Designing an antibody Fv against a Cellvibrionaceae cytochrome c

The starting design is an antibody Fv that sits across helices and loops of its target, a mono/diheme cytochrome c family protein from Cellvibrionaceae. All structures and changes in binding described here are computed, not measured.

Target sequence: MKCPAFSLSRRGFFGRCLLGALASLSLNLHAADPANGKTVYQMNCQACHQPAGAGIPGAFPPLADNANLAGNPDYIAQAIVKGVSGPLTVNGKSYNSVMPSMAHISDSDIADLVAYILSDLNGSSDLTLSEANISALR

Starting design: VH: QVQLVQSGAEVKKPGASVKVSCKAFGYTFTSRFVHWVRQAPGQGLEWVGWINLEYDRTRYAQKFQGRVTMTRDTSISTAYMELSRLRSDDTAVYYCARGISEYSGSFASWGQGTMVTVSS VL: DIQMTQSPSSVSASVGDRVTIACQASQYIYNTLNWYQQRPGKAPQLLIYKASNLHSGVPSRFSGSGSGTDFTLTINSLQPEDFATYYCQQDRTAPYTFGGGTKLEIK

This is the structural model for those sequences.
């Protein structure tokens, strides 16, 4: 897994797929699986954010014990799908790097990843985003 | 169902430290977090902090930062909370608690409580 | 920190009455609201989790409702064993704060 940490702020070129009717009611009721979320984290996030979400001071913010993330499932999913750029303060420390979009990660894997970040890394409730909620962020 | 059994009551003088233990029985200890909650006599419940048993990480309420240390020994299914520089207003029953599921802060299991009395 | 405000702080009621207890969070907490019952000298016991889910073994006369910031515990047809103190608590994010409690007393 590669982690591009330079501030070339190029937006992904993805056109939006619109909306329309209700997303198919595939009854893929995906109860969040933080164990799979840990695997997704290891494959996609750990190279930069380090084991257990520890981060690297000044380079990659921690994802553990992170006041911006704790209890904020929608923000986490948005950061994964759309990336993050510009100045960011995490627990009183400043960061100004670009996190690129990780839109290649499936909706079900994002739901699991969000659950892992909230629960194991931040001690938050097992809040679960639906795949529909995540799809709507794309 | 997990049973949580805590160490016995303690009487301490101001300035001392206390270490309370919480041992799990009945099932494999599956909760990833052990929480500590205290209750002063006649008062409400106050969350002290948690320890993540997988990563040996902790989070403490701000008012205890610098005075509380939570540790664990997974080989004997036991979590610990140590509170230092005790004051009379630390007099309380200290509970350990476990969530209804691996990650939940919905405390389904509680220890019986450990009374810590701080007096001269 | 998320502050939890319970009301009323106490209530007097009779066996058979219906009682409601309110809990308000200072920030949006989705449905991450739990209710506990505590009898004197005992540890708290979980009644309701995720705002409305009845914990195993809890009588059906207990129910919870609400989302966001405003939550309610309802006890239908009070029984003698229901006279206790009740706490709400949020588990959206640490610190996992409790409400101040509501003491339910026999009238």

HC and LC mark the antibody's heavy- and light-chain residues, and unprefixed residues belong to the target. Numbering is sequential along each chain and follows no antibody scheme.

The heavy chain gathers around the target's helical D120. HC R32 forms a salt bridge with it, HC N52 hydrogen-bonds to its backbone, and HC F33 and HC Y103 lie against it. The light chain follows the loop just beyond, with LC Y30 touching P73 and L127, LC D91 bonding backbone to backbone with S125, and LC K50 pairing with D126. Each design is built from and compared with the best so far, called the reference, which is initially the starting design.

1. The first design carries LC Y30M. Predicted outcome: loss of affinity. Tyrosine lays a broad, rigid ring against P73 and L127, and methionine, though hydrophobic, may be too slender and flexible to cover that surface. The variant has no reliable modeled pose, so its own contacts are unknown.

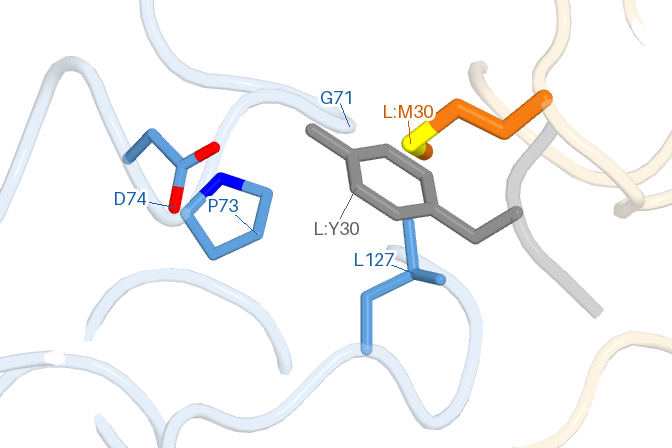
LC Y30M near G71, P73, D74 and L127, with the old side chain in gray, the new one in orange and target residues in blue. In every panel, a dashed line is a polar contact in that particular model; the description keeps to bonds found in a majority of the models.

2. The mutation modeled here is LC Y30R, and it appears to impair binding. Arginine might seem suited to the nearby acids D74 and D126, but the design cannot be placed with confidence. Any attraction probably fails to repay the loss of the ring against P73 and L127.

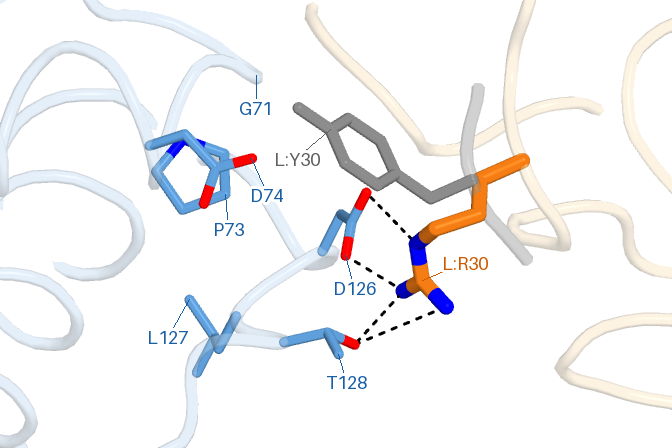
LC Y30R beside target residues P73, D74, D126 and L127.

3. HC N52R together with LC Y30T is expected to weaken binding. A long cation replaces the compact amide that bonds to the D120 backbone, while a small side chain replaces the ring on P73 and L127. Either could be costly, but the pose is uncertain and their effects cannot be separated.

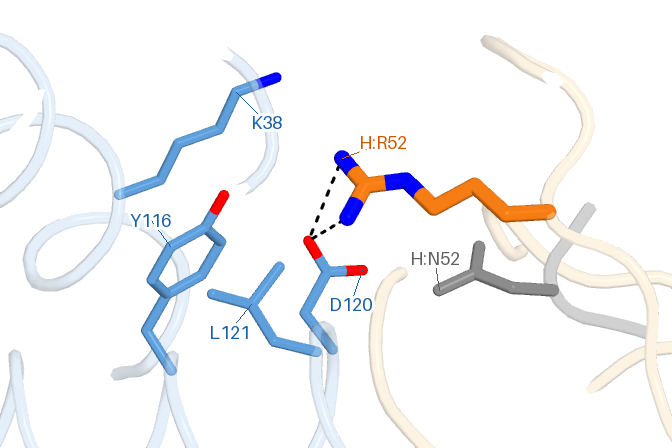
HC N52R near target residues K38, Y116, D120 and L121.

4. Relative to the reference, LC Y30K makes the predicted interaction weaker. No dependable structure shows where the lysine goes. Hydrophobic, small polar and basic replacements have now all appeared in poorer designs, suggesting that P73 and L127 favor the tyrosine ring.

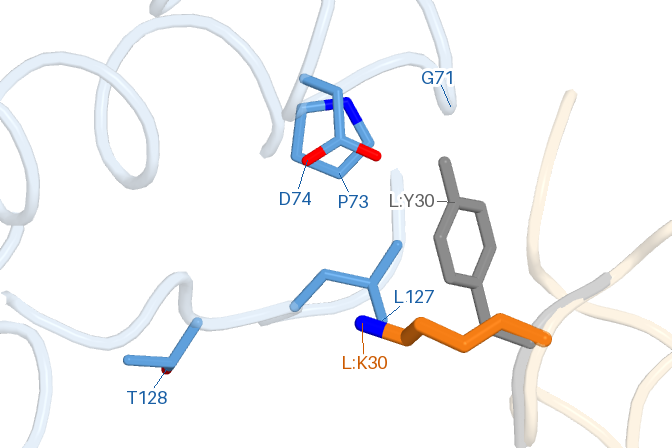
LC Y30K, laid onto the earlier design's pose, near P73, D74 and L127.

5. The prediction for HC F33K comes down to poorer binding. Phenylalanine covers S119, D120 and G123, where the helix gives way to a loop. The lysine's placement is unresolved, but it probably sacrifices this packing to bring charge toward an aspartate already paired with HC R32.

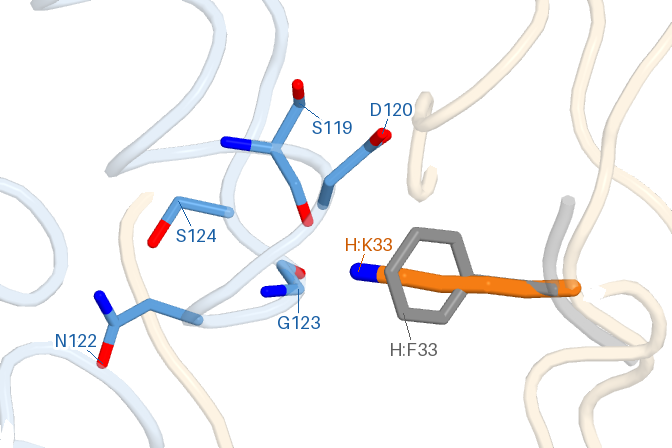
HC F33K, laid onto the earlier design's pose, near S119, D120 and G123.

6. This design carries HC R59Y. Predicted outcome: loss of affinity. The arginine only grazes D65, and the tyrosine has no trustworthy placement, so contacts explain little. Longer-range attraction to the aspartate may be lost. The starting design remains the reference.

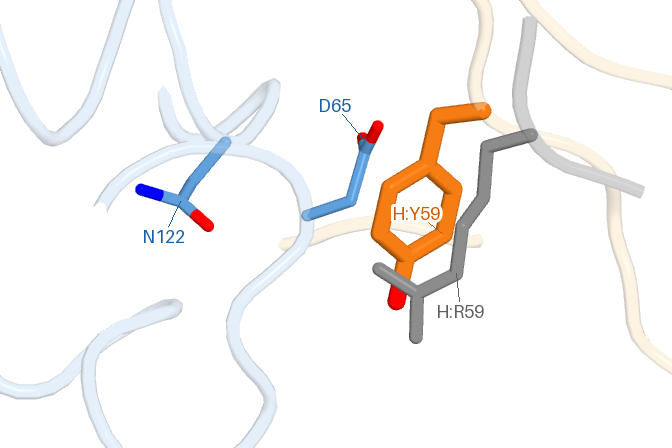
HC R59Y with target residues D65 and N122.

7. Modeled in this case are HC Y55L and HC G105N, which together appear to enhance binding greatly. HC Y55 hydrogen-bonds to K38 and Y116 and touches A52 and D120, whereas the leucine rests on A52 and A54, a small nonpolar patch suited to it. HC G105 has no lasting target contact, but the asparagine lies against G123 and bonds to the backbone of S119 and S124. An amide suits exposed backbone because it both donates and accepts hydrogen bonds. The pose also shifts. HC R32 gains a bond to the D120 backbone as HC N52 loses one, HC F33 trades S119 for N122, and HC W50 moves from G123 to D65. Neither mutation can be credited alone, and both enter the new reference.

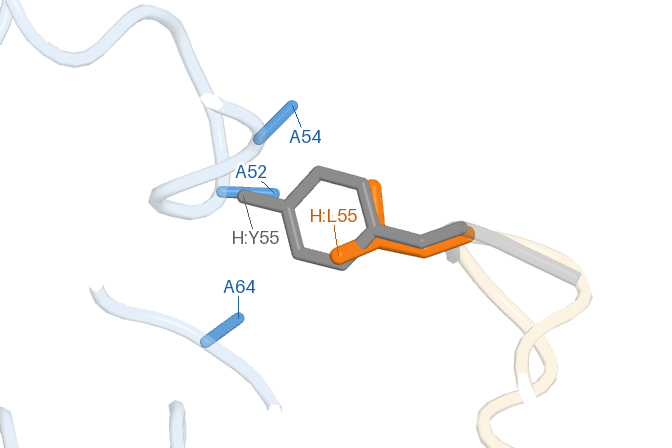
HC Y55L near A52, A54 and A64, with the old antibody laid onto the new pose.

8. LC T32K is expected to weaken binding sharply. Threonine fits against S125 and L127, and the variant yields no convincing pose. A long, charged side chain probably crowds this close approach to the loop, despite the acidic D126 next door.

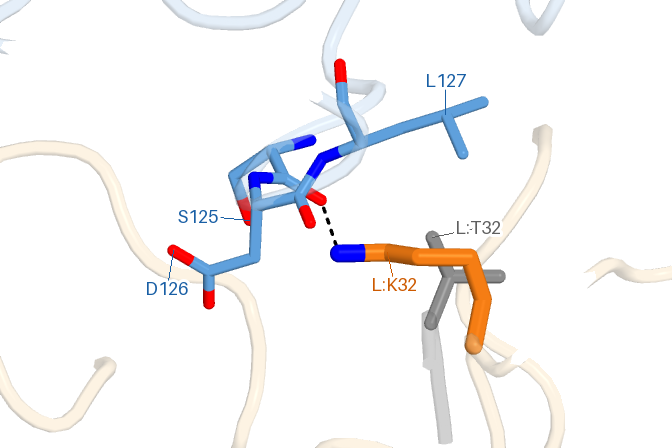
LC T32K beside target residues S125, D126 and L127.

9. Compared with the reference, HC R32N makes the computed interaction much weaker. Arginine holds D120 through packing, a salt bridge and a backbone hydrogen bond. The new contacts are uncertain, but asparagine has neither the charge nor the reach, which plausibly explains the loss.

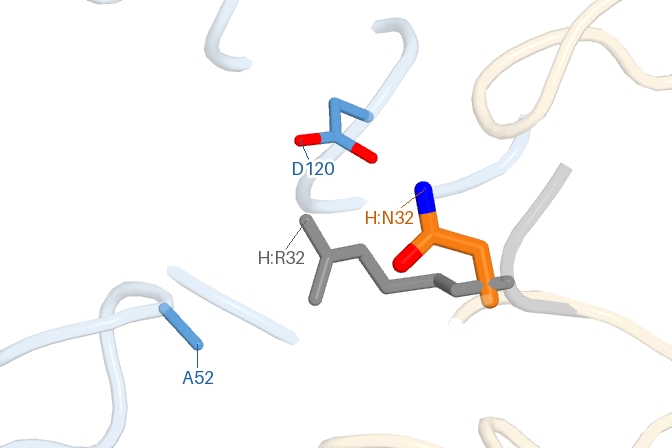
HC R32N, laid onto the earlier design's pose, with A52 and D120.

10. For LC R92L, the prediction is improved binding. Arginine lies against G71 and hydrogen-bonds to its backbone and to N72, while leucine keeps the packing without those bonds. They may be worth less than the cost of ordering a flexible, charged side chain and stripping away its water. LC R92L joins the reference.

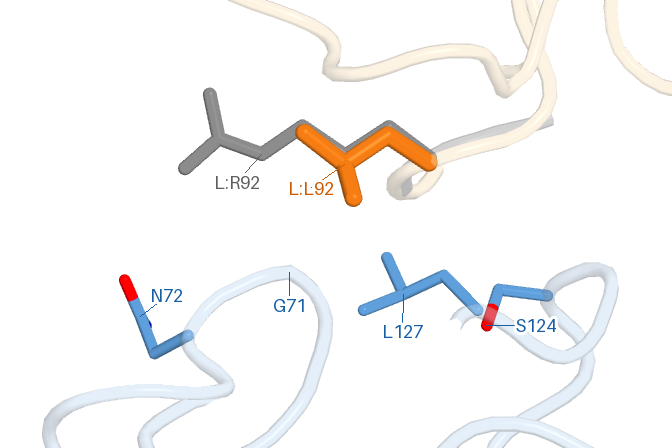
LC R92L among target residues G71, N72, S124 and L127.

11. This design combines HC R32Y and LC T93V. Predicted outcome: a large loss of affinity. Tyrosine cannot reproduce the arginine's salt bridge to D120, while LC T93 only brushes A70 and G71. Design 9 makes the lost arginine the likelier cause, although no reliable pose emerges and the valine may contribute.

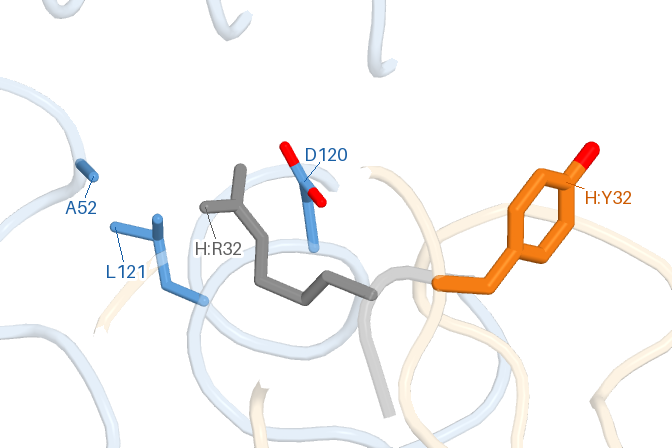
HC R32Y, laid onto the earlier design's pose, near A52, D120 and L121.

12. The pair modeled here is HC L55R and HC R59G, and it appears to impair binding severely. The first puts a charge where leucine meets the nonpolar A54, and the second removes a side chain that skims D65, N66 and A67. Both are plausible liabilities, but the variant's placement is doubtful and neither is tested alone.

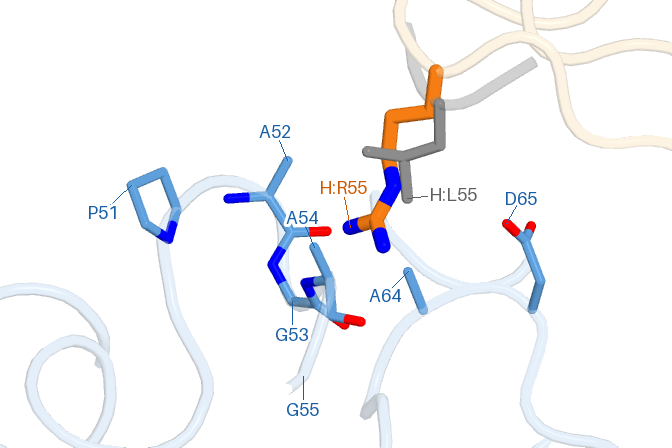
HC L55R, laid onto the earlier design's pose, near A52, A54, A64 and D65.

13. LC Y96M is expected to improve binding. Tyrosine hydrogen-bonds to the backbone of N122 and G123, whereas methionine scarcely reaches G123. Elsewhere, HC F33 leaves N122 for S119 and D120, HC W50 loses D65, and HC R32 gives up its bond to the D120 backbone and nears the like-charged K38. These contacts do not clearly explain the gain, though a more yielding side chain may let HC F33 settle onto the helix. The mutation is carried into the reference.

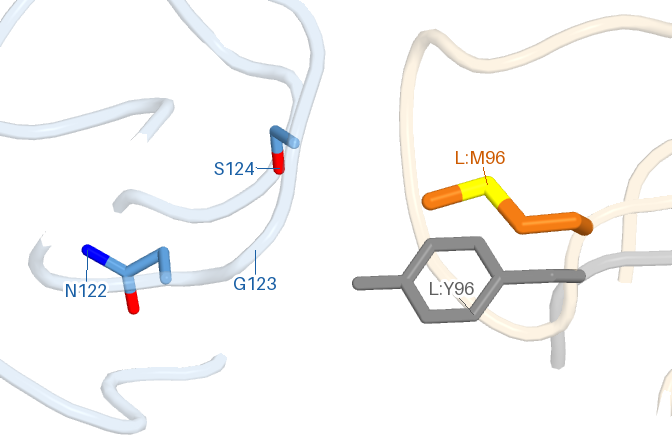
LC Y96M beside target residues N122, G123 and S124.

14. Relative to this newer reference, LC Y30K makes the predicted interaction far weaker. Tyrosine now covers P73, D74 and L127 and hydrogen-bonds to D74. Lysine abandons these for packing and a salt bridge with D126. Salt bridges also appear from HC E54 to K38 and from HC R57 to D65, while HC W50 loses G123 and HC L55 loses A52. The added charge pairs apparently cannot make up for the lost packing, consistent with design 4.

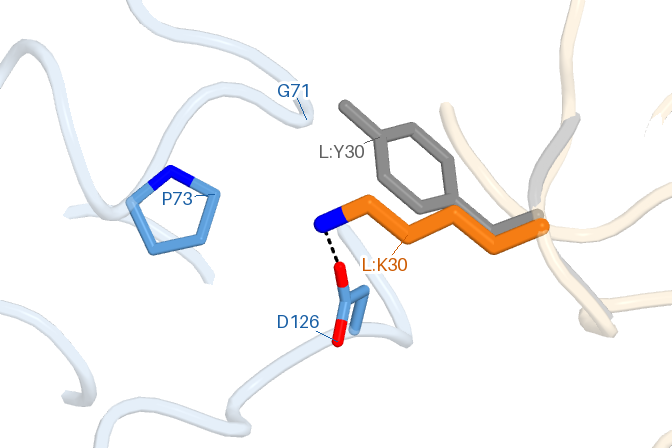
LC Y30K near G71, P73 and D126, with the old antibody laid onto the new pose.

15. For LC T32A, the prediction amounts to roughly unchanged binding. Threonine rests on S125 and L127, which alanine touches only lightly. Read alongside design 8, this suggests that staying small matters more here than the threonine's particular contacts. The reference keeps threonine.

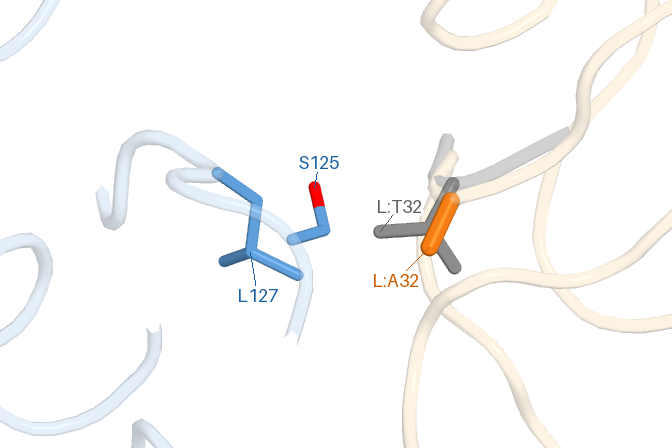
LC T32A with target residues S125 and L127.

16. This design carries HC S104K. Predicted outcome: a large loss of affinity. Serine hardly meets D126, whereas lysine forms a salt bridge with it. HC E54 also pairs with K38, and LC L92 and LC T93 gain hydrogen bonds to S125 and S124, respectively. However, HC F33 loses its hold on S119 and D120. That packing may matter more than an extra partner for D126, which LC K50 already engages. The mutation is not kept.

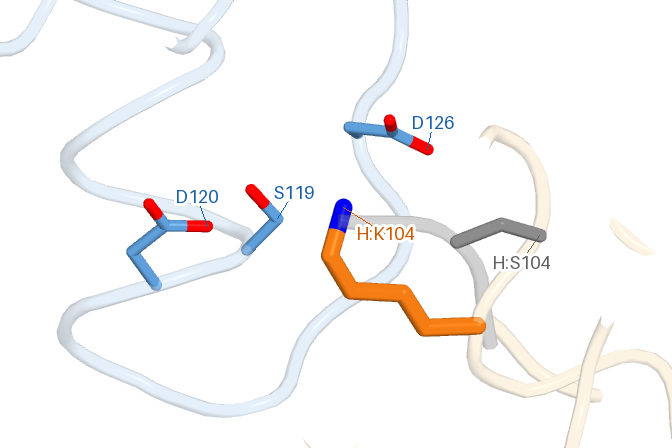
HC S104K near target residues S119, D120 and D126.

The best of the series is design 13, which carries HC Y55L, HC G105N, LC R92L and LC Y96M. It is predicted to bind far better than the starting design, and its interface is modeled with confidence.

Final design: VH: QVQLVQSGAEVKKPGASVKVSCKAFGYTFTSRFVHWVRQAPGQGLEWVGWINLELDRTRYAQKFQGRVTMTRDTSISTAYMELSRLRSDDTAVYYCARGISEYSNSFASWGQGTMVTVSS VL: DIQMTQSPSSVSASVGDRVTIACQASQYIYNTLNWYQQRPGKAPQLLIYKASNLHSGVPSRFSGSGSGTDFTLTINSLQPEDFATYYCQQDLTAPMTFGGGTKLEIK

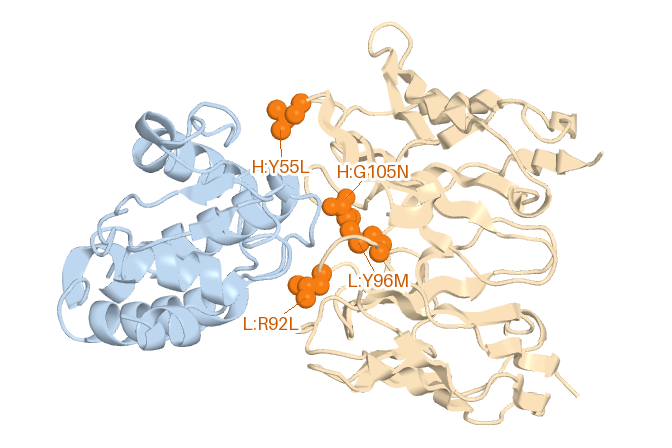
The whole final complex, with the target in pale blue, the antibody in pale orange and side chains that differ from the start as orange spheres.

Against this target, the predictions favor a binder that grips the helix at D120 and follows the adjoining loop to L127. At the helix, they favor the long, positive HC R32 and the aromatic HC F33, with HC N52 and HC Y103 also contacting D120 in the model. Along the loop, the amide of HC N105 bonds to the backbone of G123 and S124, LC D91 bonds to S125, and LC K50 balances D126. The support for HC N105 is shared with the nonpolar HC L55 beside A52, since they are introduced together.

Around this core, the predictions favor tyrosine at LC 30 over P73 and L127, a small side chain at LC 32, leucine at LC 92 against G71, methionine over tyrosine at LC 96, and arginine at HC 59 near D65. They disfavor removing HC R32, replacing the rings at HC 33 or LC 30, and adding long positive side chains simply because an acid lies nearby. Every design that introduces lysine or arginine is predicted to bind worse, even where a new salt bridge forms.